Tuning a nanobody against archaeal A-type ATP synthase subunit F

The target is subunit F of an archaeal A-type ATP synthase: MAKEQVGNIAVVGERALVLGFRLIGVENSFMAEGKKGVEKLLELYKSKKYSLIMASENIKSDMDRKMLDTIETSTNPLVVFIPLPGGKEEESVSELAKRILGVDISG

The starting binder is a nanobody (VHH): EVQLVESGGGLVQPGGSLTLSCAASGFTFSLSRMAWYRQAPGKKRELVAGITVGGGTSYMDSVKGRFTISRDNAKNSVYLQMNSLRAEDTAVYYCARQTVDLREQKFYIHWGQGTLVTVSS

Modelled complex:
């Protein structure tokens, strides 16, 4: 049916998250946490440069509710909050990145 | 090539239930992120629910606890179980495949044709 190019992709979050996404090939990746993570996410959101922004779920806890409601209802950019794998190492961040992006791992 | 065919839409009373289905072909379904979107007349298309390759789910706030997205990789199908339906759930519902092309660094959506859900007394 119809295929739509929506736009560019970005990731923002902790070092482990960002490095995992970089390992699989995501170029627009930004290391930022806490309040600086919120500032970076909002910068990326408002820039209109990206259509998919993957953000650490930990950034969510530092956001005011009104802004969070706005971001969570947005469809362009689509913002996906990503929980990091636990310290039990059941899934590497690189495996998580592939799972979230739906990248073909058989290839 | 890529085909997404929605079914299961119809007329239902408030409080009722409906199951939407989406049959997929033309791609490796088990390796694709899938989603349901909806669009009411005069409104923007909105993301309702998403499901990852690994089965992780996400939902818009207004449908949490009422809607359930699921997938069956053996049948190349994705489903949306809709319970406790309300008038504001009236919309055309679209199955969508969400993909990323890492060489281009681009996000793409493949759209189905949609199935109409009407919630009316």
């Amino acid at each position: 049916m119809a295929k739509e190019q929506v736009g560019n992709i970005a990731v923002v979050g902790e070092r482990a998250l960002v490095l995992g996404f970089r390992l699989i090939g995501v170029e627009n990746s930004f290391m930022a946490e806490g309040k600086k993570g919120v500032e970076k996410l909002l910068e990326l959101y408002k820039s209109k440069k990206y259509s998919l922004i993957m953000a650490s779920e930990n950034i969510k806890s530092d956001m005011d509710r009104k802004m969070l409601d706005t971001i969570e209802t947005s469809t362009n950019p689509l913002v996906v909050f990503i929980p990091l794998p636990g310290g039990k190492e059941e899934e590497s961040v690189s495996e998580l990145a592939k799972r979230i992006l739906g990248v073909d791992i058989s290839g | 090539e890529v085909q997404l065919v929605e079914s299961g839409g119809g007329l239902v009373q408030p409080g009722g239930s409906l199951t939407l289905s989406c049959a997929a072909s033309g791609f490796t379904f088990s390796l694709s992120r899938m989603a349901w979107y909806r669009q009411a007349p005069g409104k923007k298309r909105e993301l309702v629910a998403g499901i990852t390759v690994g089965g992780g789910t996400s939902y818009m706030d207004s449908v949490k606890g009422r809607f359930t997205i699921s997938r069956d990789n053996a049948k190349n199908s994705v489903y949306l179980q809709m319970n406790s339906l309300r008038a504001e759930d009236t919309a055309v519902y679209y199955c969508a495949r969400q993909t990323v092309d890492l060489r281009e660094q681009k996000f793409y959506i493949h759209w189905g044709q949609g199935t109409l859900v009407t919630v009316s007394s």

The site centers on the target's N-terminal strand, K3 to I9, and nearby nonpolar residues. The nanobody's CDR3 loop runs alongside this strand, making backbone hydrogen bonds through Q105, F107 and I109. Binder F107 also rests against target V6, S51, L52 and L78, while binder L102 meets target I24 and V26. Numbering is sequential along each chain and follows no antibody scheme.

All structures and binding effects here are computed, and experiments would be needed to confirm them. Each candidate carries replacements in the binder and is compared with its parent, the best design so far.

1. V53E/L102Q/I109M is expected to hurt binding greatly. In the parent, V53 only grazes the target, L102 lies against target I24 and V26, and I109 against target V6. The candidate has no reliable modelled pose. Putting polar glutamine on a nonpolar patch is a plausible cost, but the three effects cannot be separated.

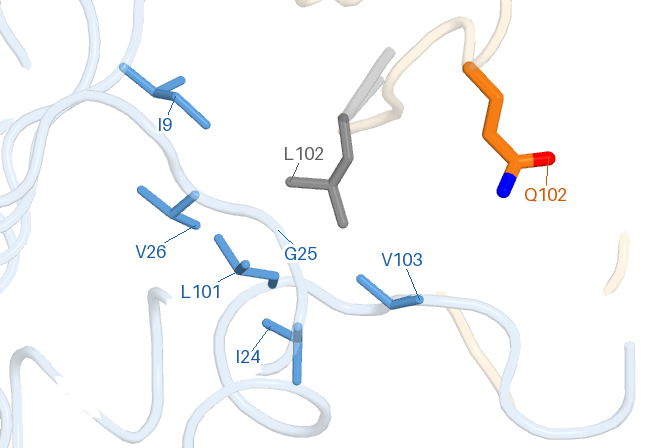
L102Q, overlaid on the parent's pose near target I24 and V26, with the old side chain gray, the new one orange and target residues blue. These views use one predicted model apiece and draw its polar contacts as dashes; only those that persist from model to model count as bonds in the text.

2. Q105N is predicted to diminish binding. The glutamine pairs its backbone with target I9, hydrogen-bonds to the backbone of target G25 and E27, and leans on E27. Asparagine keeps only the G25 bond. It offers the same amide on a chain one carbon shorter, so reach probably matters here.

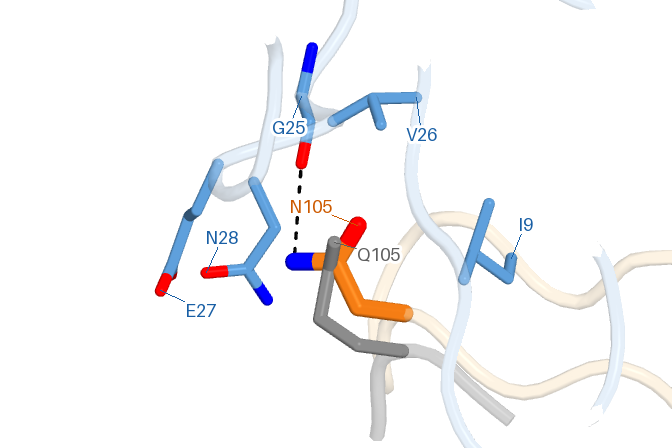
Q105N beside target I9, G25 and E27.

3. For Q105G/K106E/Y108T, the predicted effect is negative. Glycine preserves the backbone pairing with target I9 but has no side chain to reach G25 and E27. Binder position 106 loses its hydrogen bond to target N8, and position 108 its bond to target Q5. Any of these losses could contribute.

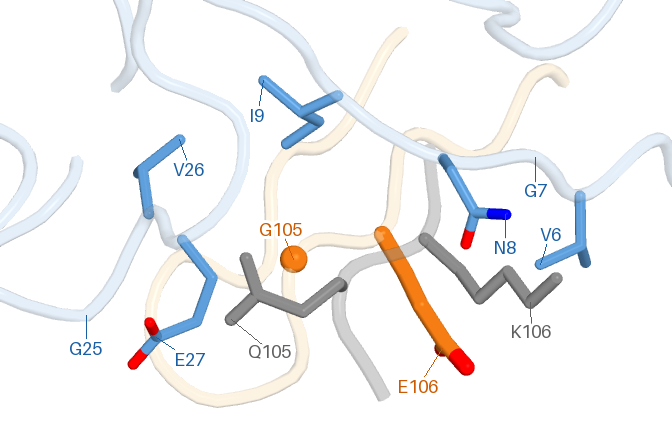
Q105G/K106E with target N8, I9, G25 and E27.

4. K106T/F107W/I109N is predicted to be very harmful. The candidate cannot be placed on the target with confidence, leaving only the old contacts as a guide. Tryptophan may be too bulky beside target L52 and L78, threonine may not reach target N8, and asparagine is a poor partner for target V6.

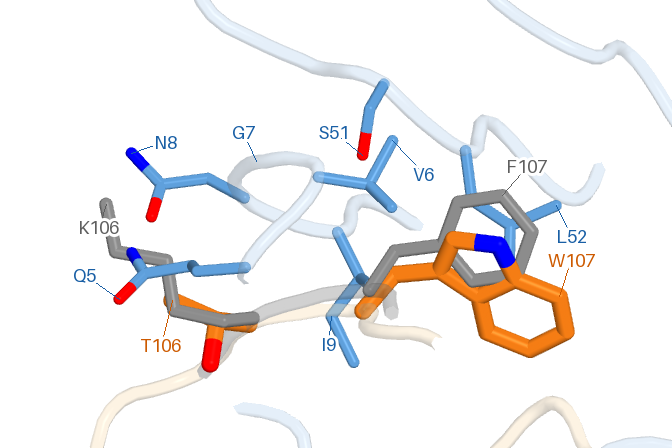
K106T/F107W with target V6, N8, S51 and L52.

5. R33K/Q98H/Y108K is expected to help, and this candidate becomes the parent. Binder positions 33 and 98 make only glancing contact before and after. Where Y108 lay across target K3, E4 and Q5, K108 rests on target V6, and the pose shifts. Binder F107 adds contact with target I9 and a backbone hydrogen bond to S51, while framework R45 gains one to target T75. Binder I109 now pairs with target Q5, and L102 moves to target V103. The gain may come from this reseating as a whole, and no single replacement can claim it.

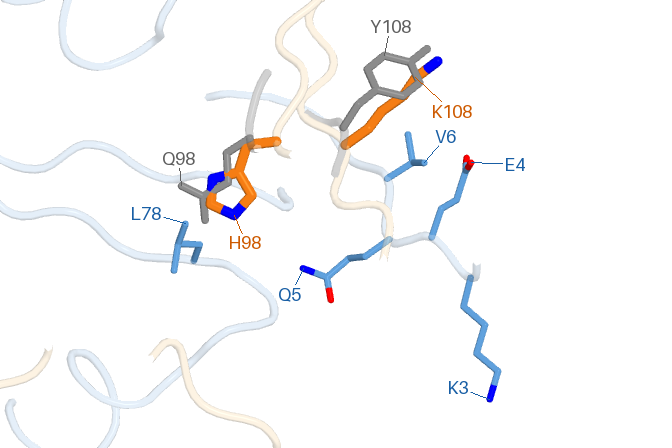
Q98H/Y108K with target K3, E4, Q5, V6 and L78.

6. R103N/K106F/F107S is predicted to diminish binding sharply. Binder R103 has no stable contact to lose, but K106 bonds to target N8 and F107 sits among target I9, L52 and L78. No dependable pose emerges. Serine would probably leave that nonpolar patch uncovered, and a phenylalanine side chain at 106 cannot hydrogen-bond as lysine does.

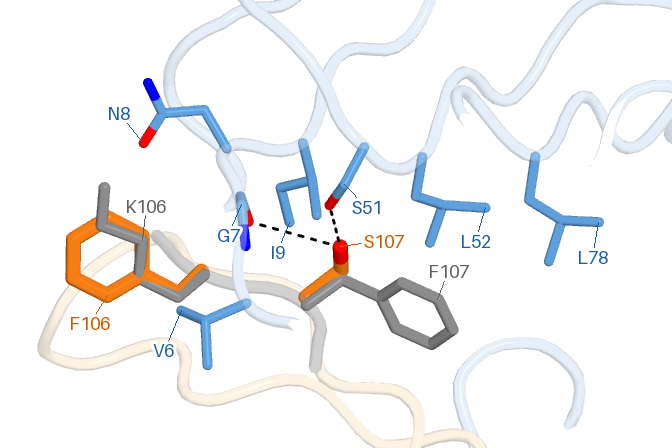
K106F/F107S near target N8, I9, L52 and L78.

7. I109D alone has a strongly negative predicted effect. The backbone hydrogen bond to target Q5 survives, but the packing against that residue disappears. Aspartate is costly to shield from water and favors strand geometry less than isoleucine does. The likely lesson is that backbone pairing needs a suitable side chain to support it.

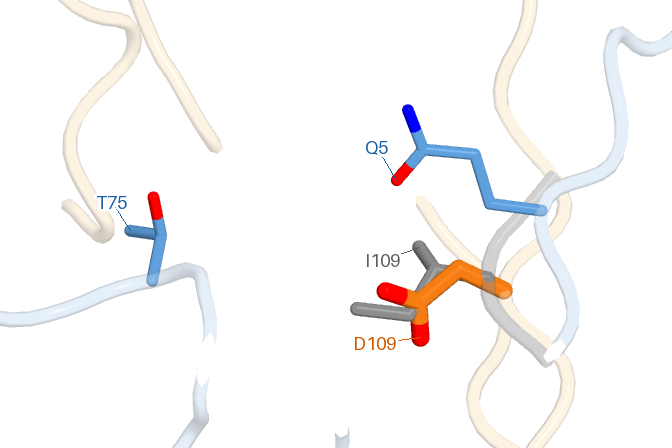
I109D with target Q5 and T75.

8. K33R/E104R/K108Y, which restores two starting residues, is expected to hurt. R33 gains contact with target L101 and Y108 with target E4, while position 104 still has no steady partner. However, binder Q105 loses its backbone pairing with target I9, and F107 loses its I9 contact and its bond to target S51. These central losses appear to outweigh the additions.

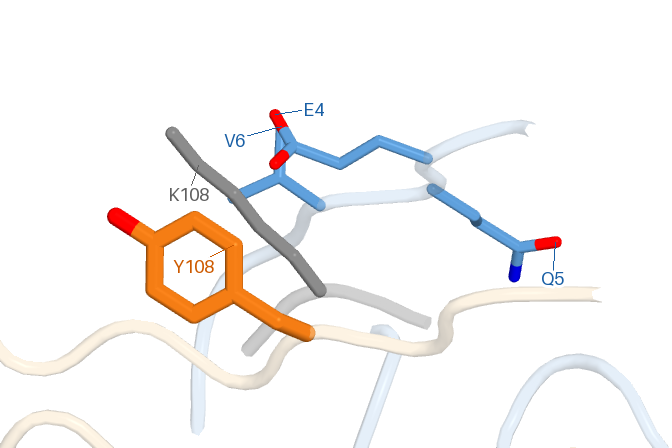
K108Y beside target E4, Q5 and V6.

9. L102T/R103K/I109F is predicted to be very harmful. Binder position 102 trades target V103 for I24, position 103 stays unengaged, and F109 keeps isoleucine's contacts with target Q5. Elsewhere, backbone hydrogen bonds to target I9 and S51 vanish, suggesting that the loop sits less well as a whole.

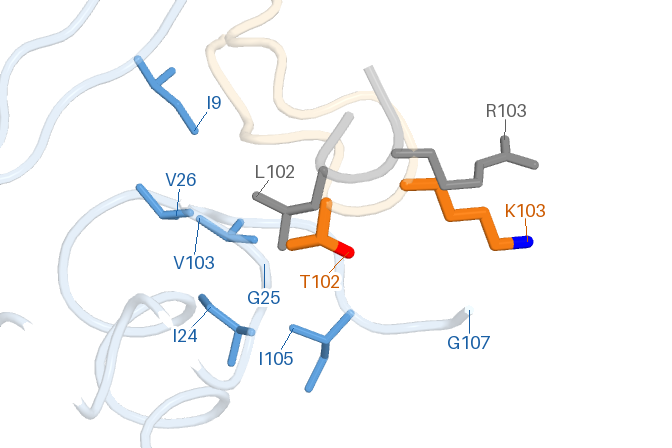
L102T/R103K near target I24, V26 and V103.

10. F107M/I109N/H110N is expected to hurt considerably. Methionine still touches target L52 and L78 but gives up the I9 contact and the S51 hydrogen bond. Binder N109 retains only its backbone bond to target Q5, and N110 merely brushes target E4, where histidine was seated. The framework bond to target T75 also goes, so the damage seems widely spread.

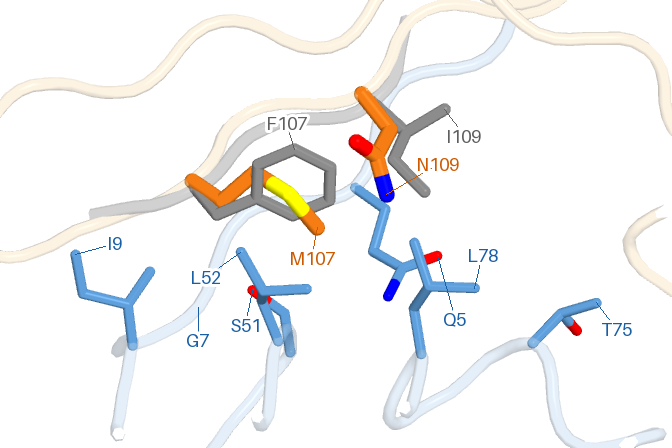
F107M/I109N with target Q5, I9, S51, L52 and L78.

11. The predicted effect of L31D/K33R/K108Y is negative. Binder D31 forms a new salt bridge with target K98, and R33 bonds to the backbone of target I100. Yet the pose shifts: Y108 hardly meets the strand, binder R45 releases target T75, and F107 loses its I9 contact and S51 bond. Attractive CDR1 contacts apparently do not compensate for a less well seated CDR3.

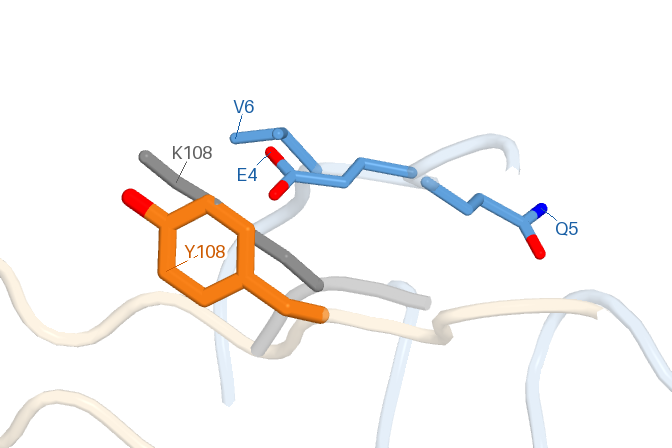
K108Y alongside target E4, Q5 and V6.

12. L102V is predicted to be harmful. Valine keeps the contact with target V103 and adds G25, while binder F107 slips off target I9. The local contacts do not explain the result, though the shorter, branched side chain may alter how the loop lies.

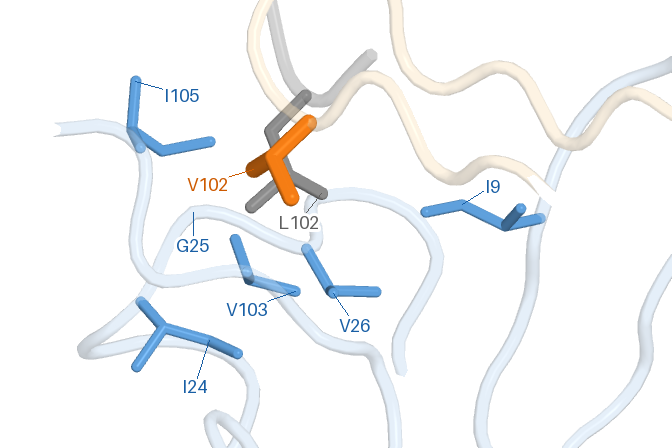
L102V among target I9, G25, V103 and I105.

13. R103S/K106L/F107T is expected to hurt severely. The modelled complex is too uncertain to show new contacts. As in candidate 6, the lysine that bonds to target N8 becomes nonpolar and the ring covering target L52 and L78 becomes a small polar group, so the cause may be shared.

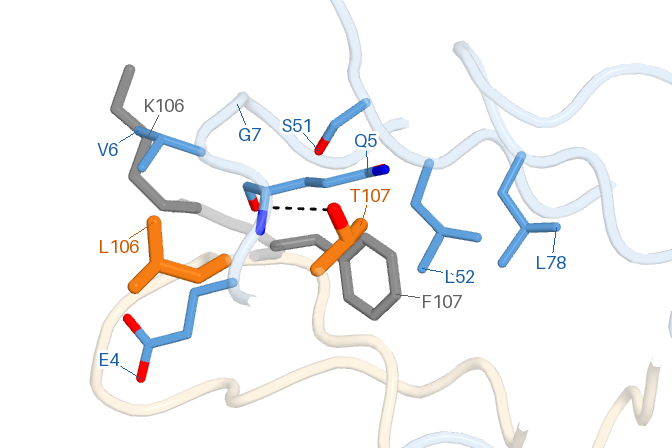
K106L/F107T near target V6, S51, L52 and L78.

14. L102V/K106L/F107Y is predicted to diminish binding greatly. Tyrosine reproduces phenylalanine's contacts, but L106 loses the hydrogen bond to target N8, and position 102 moves from target V103 to G25. Since L102V alone costs less, the missing bond or a tyrosine hydroxyl in nonpolar surroundings probably adds to the penalty.

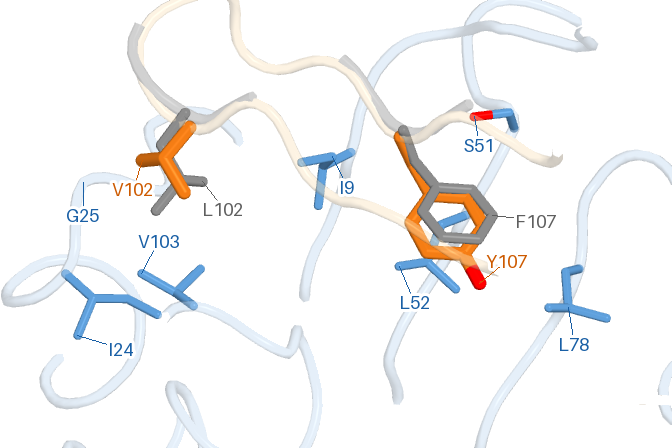
L102V/F107Y with target G25, L52, L78 and V103.

15. For L102F/F107R/K108Q, the predicted effect is strongly negative. No trustworthy pose is found. In the parent, all three positions touch nonpolar target residues, and placing charged arginine among target I9, L52 and L78 is a likely problem, although it is not tested alone.

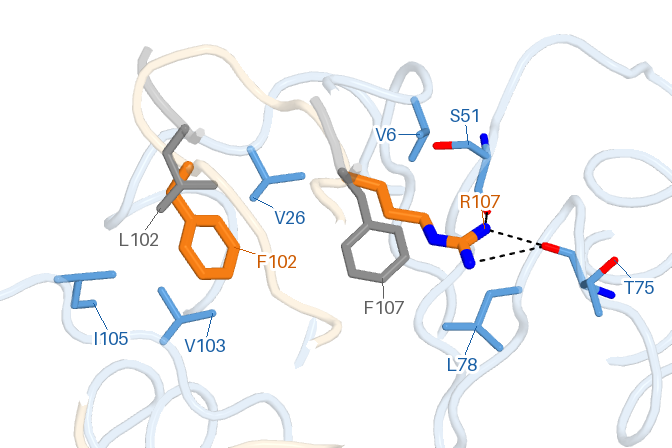
L102F/F107R near target S51, L78, V103 and I105.

16. H110T is predicted to boost binding and is carried forward. Threonine rests on target E4 just as histidine did, but neighboring binder K108 now also lies against E4 and forms a salt bridge with it. A smaller, strand-favoring residue may give the lysine and glutamate room to meet.

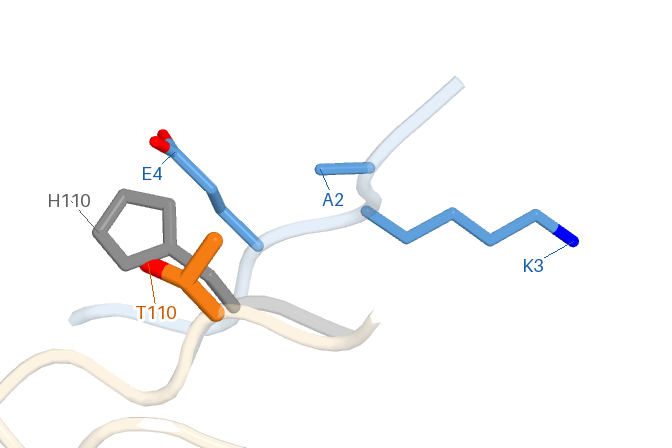
H110T beside target A2, K3 and E4.

The best design overall is candidate 16, which carries R33K/Q98H/Y108K/H110T. It has a confidently modelled interface and is predicted to bind far better than the starting nanobody.

Its sequence is: EVQLVESGGGLVQPGGSLTLSCAASGFTFSLSKMAWYRQAPGKKRELVAGITVGGGTSYMDSVKGRFTISRDNAKNSVYLQMNSLRAEDTAVYYCARHTVDLREQKFKITWGQGTLVTVSS

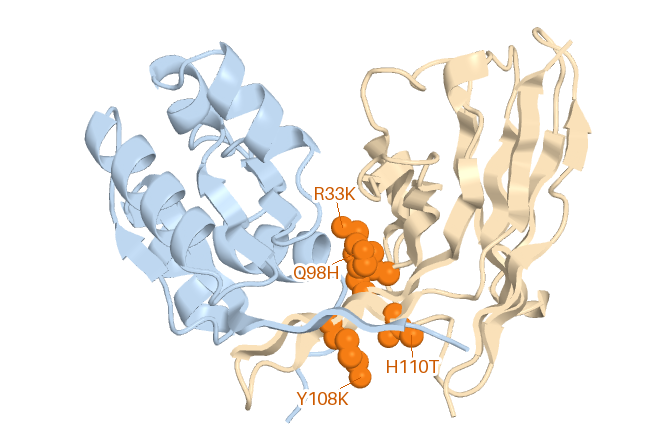
The final complex, with the target pale blue, the binder pale orange and the side chains of R33K/Q98H/Y108K/H110T as orange spheres.

Against this target, the predictions favor a binder whose residues 105 to 111 pair, backbone to backbone, with the N-terminal strand. The clearest side-chain evidence comes from single replacements: glutamine at 105 to reach target G25 and E27, isoleucine at 109 against target Q5, leucine over valine at 102, and threonine over histidine at 110. Combined replacements suggest phenylalanine at 107 for target I9, L52 and L78, lysine at 106 for target N8, and lysine at 108 for target E4. Around this core, binder V100 and L102 cover the target's nonpolar C-terminal stretch, and framework Y37, R45 and L47 meet target T75 and L78.

The predictions disfavor shortening position 105, placing aspartate at 109, and gaining peripheral contacts at the expense of the central ones. Every candidate that alters binder F107 or I109 is expected to bind far worse, even with aromatic or nonpolar substitutes, although all but I109D carry other replacements too.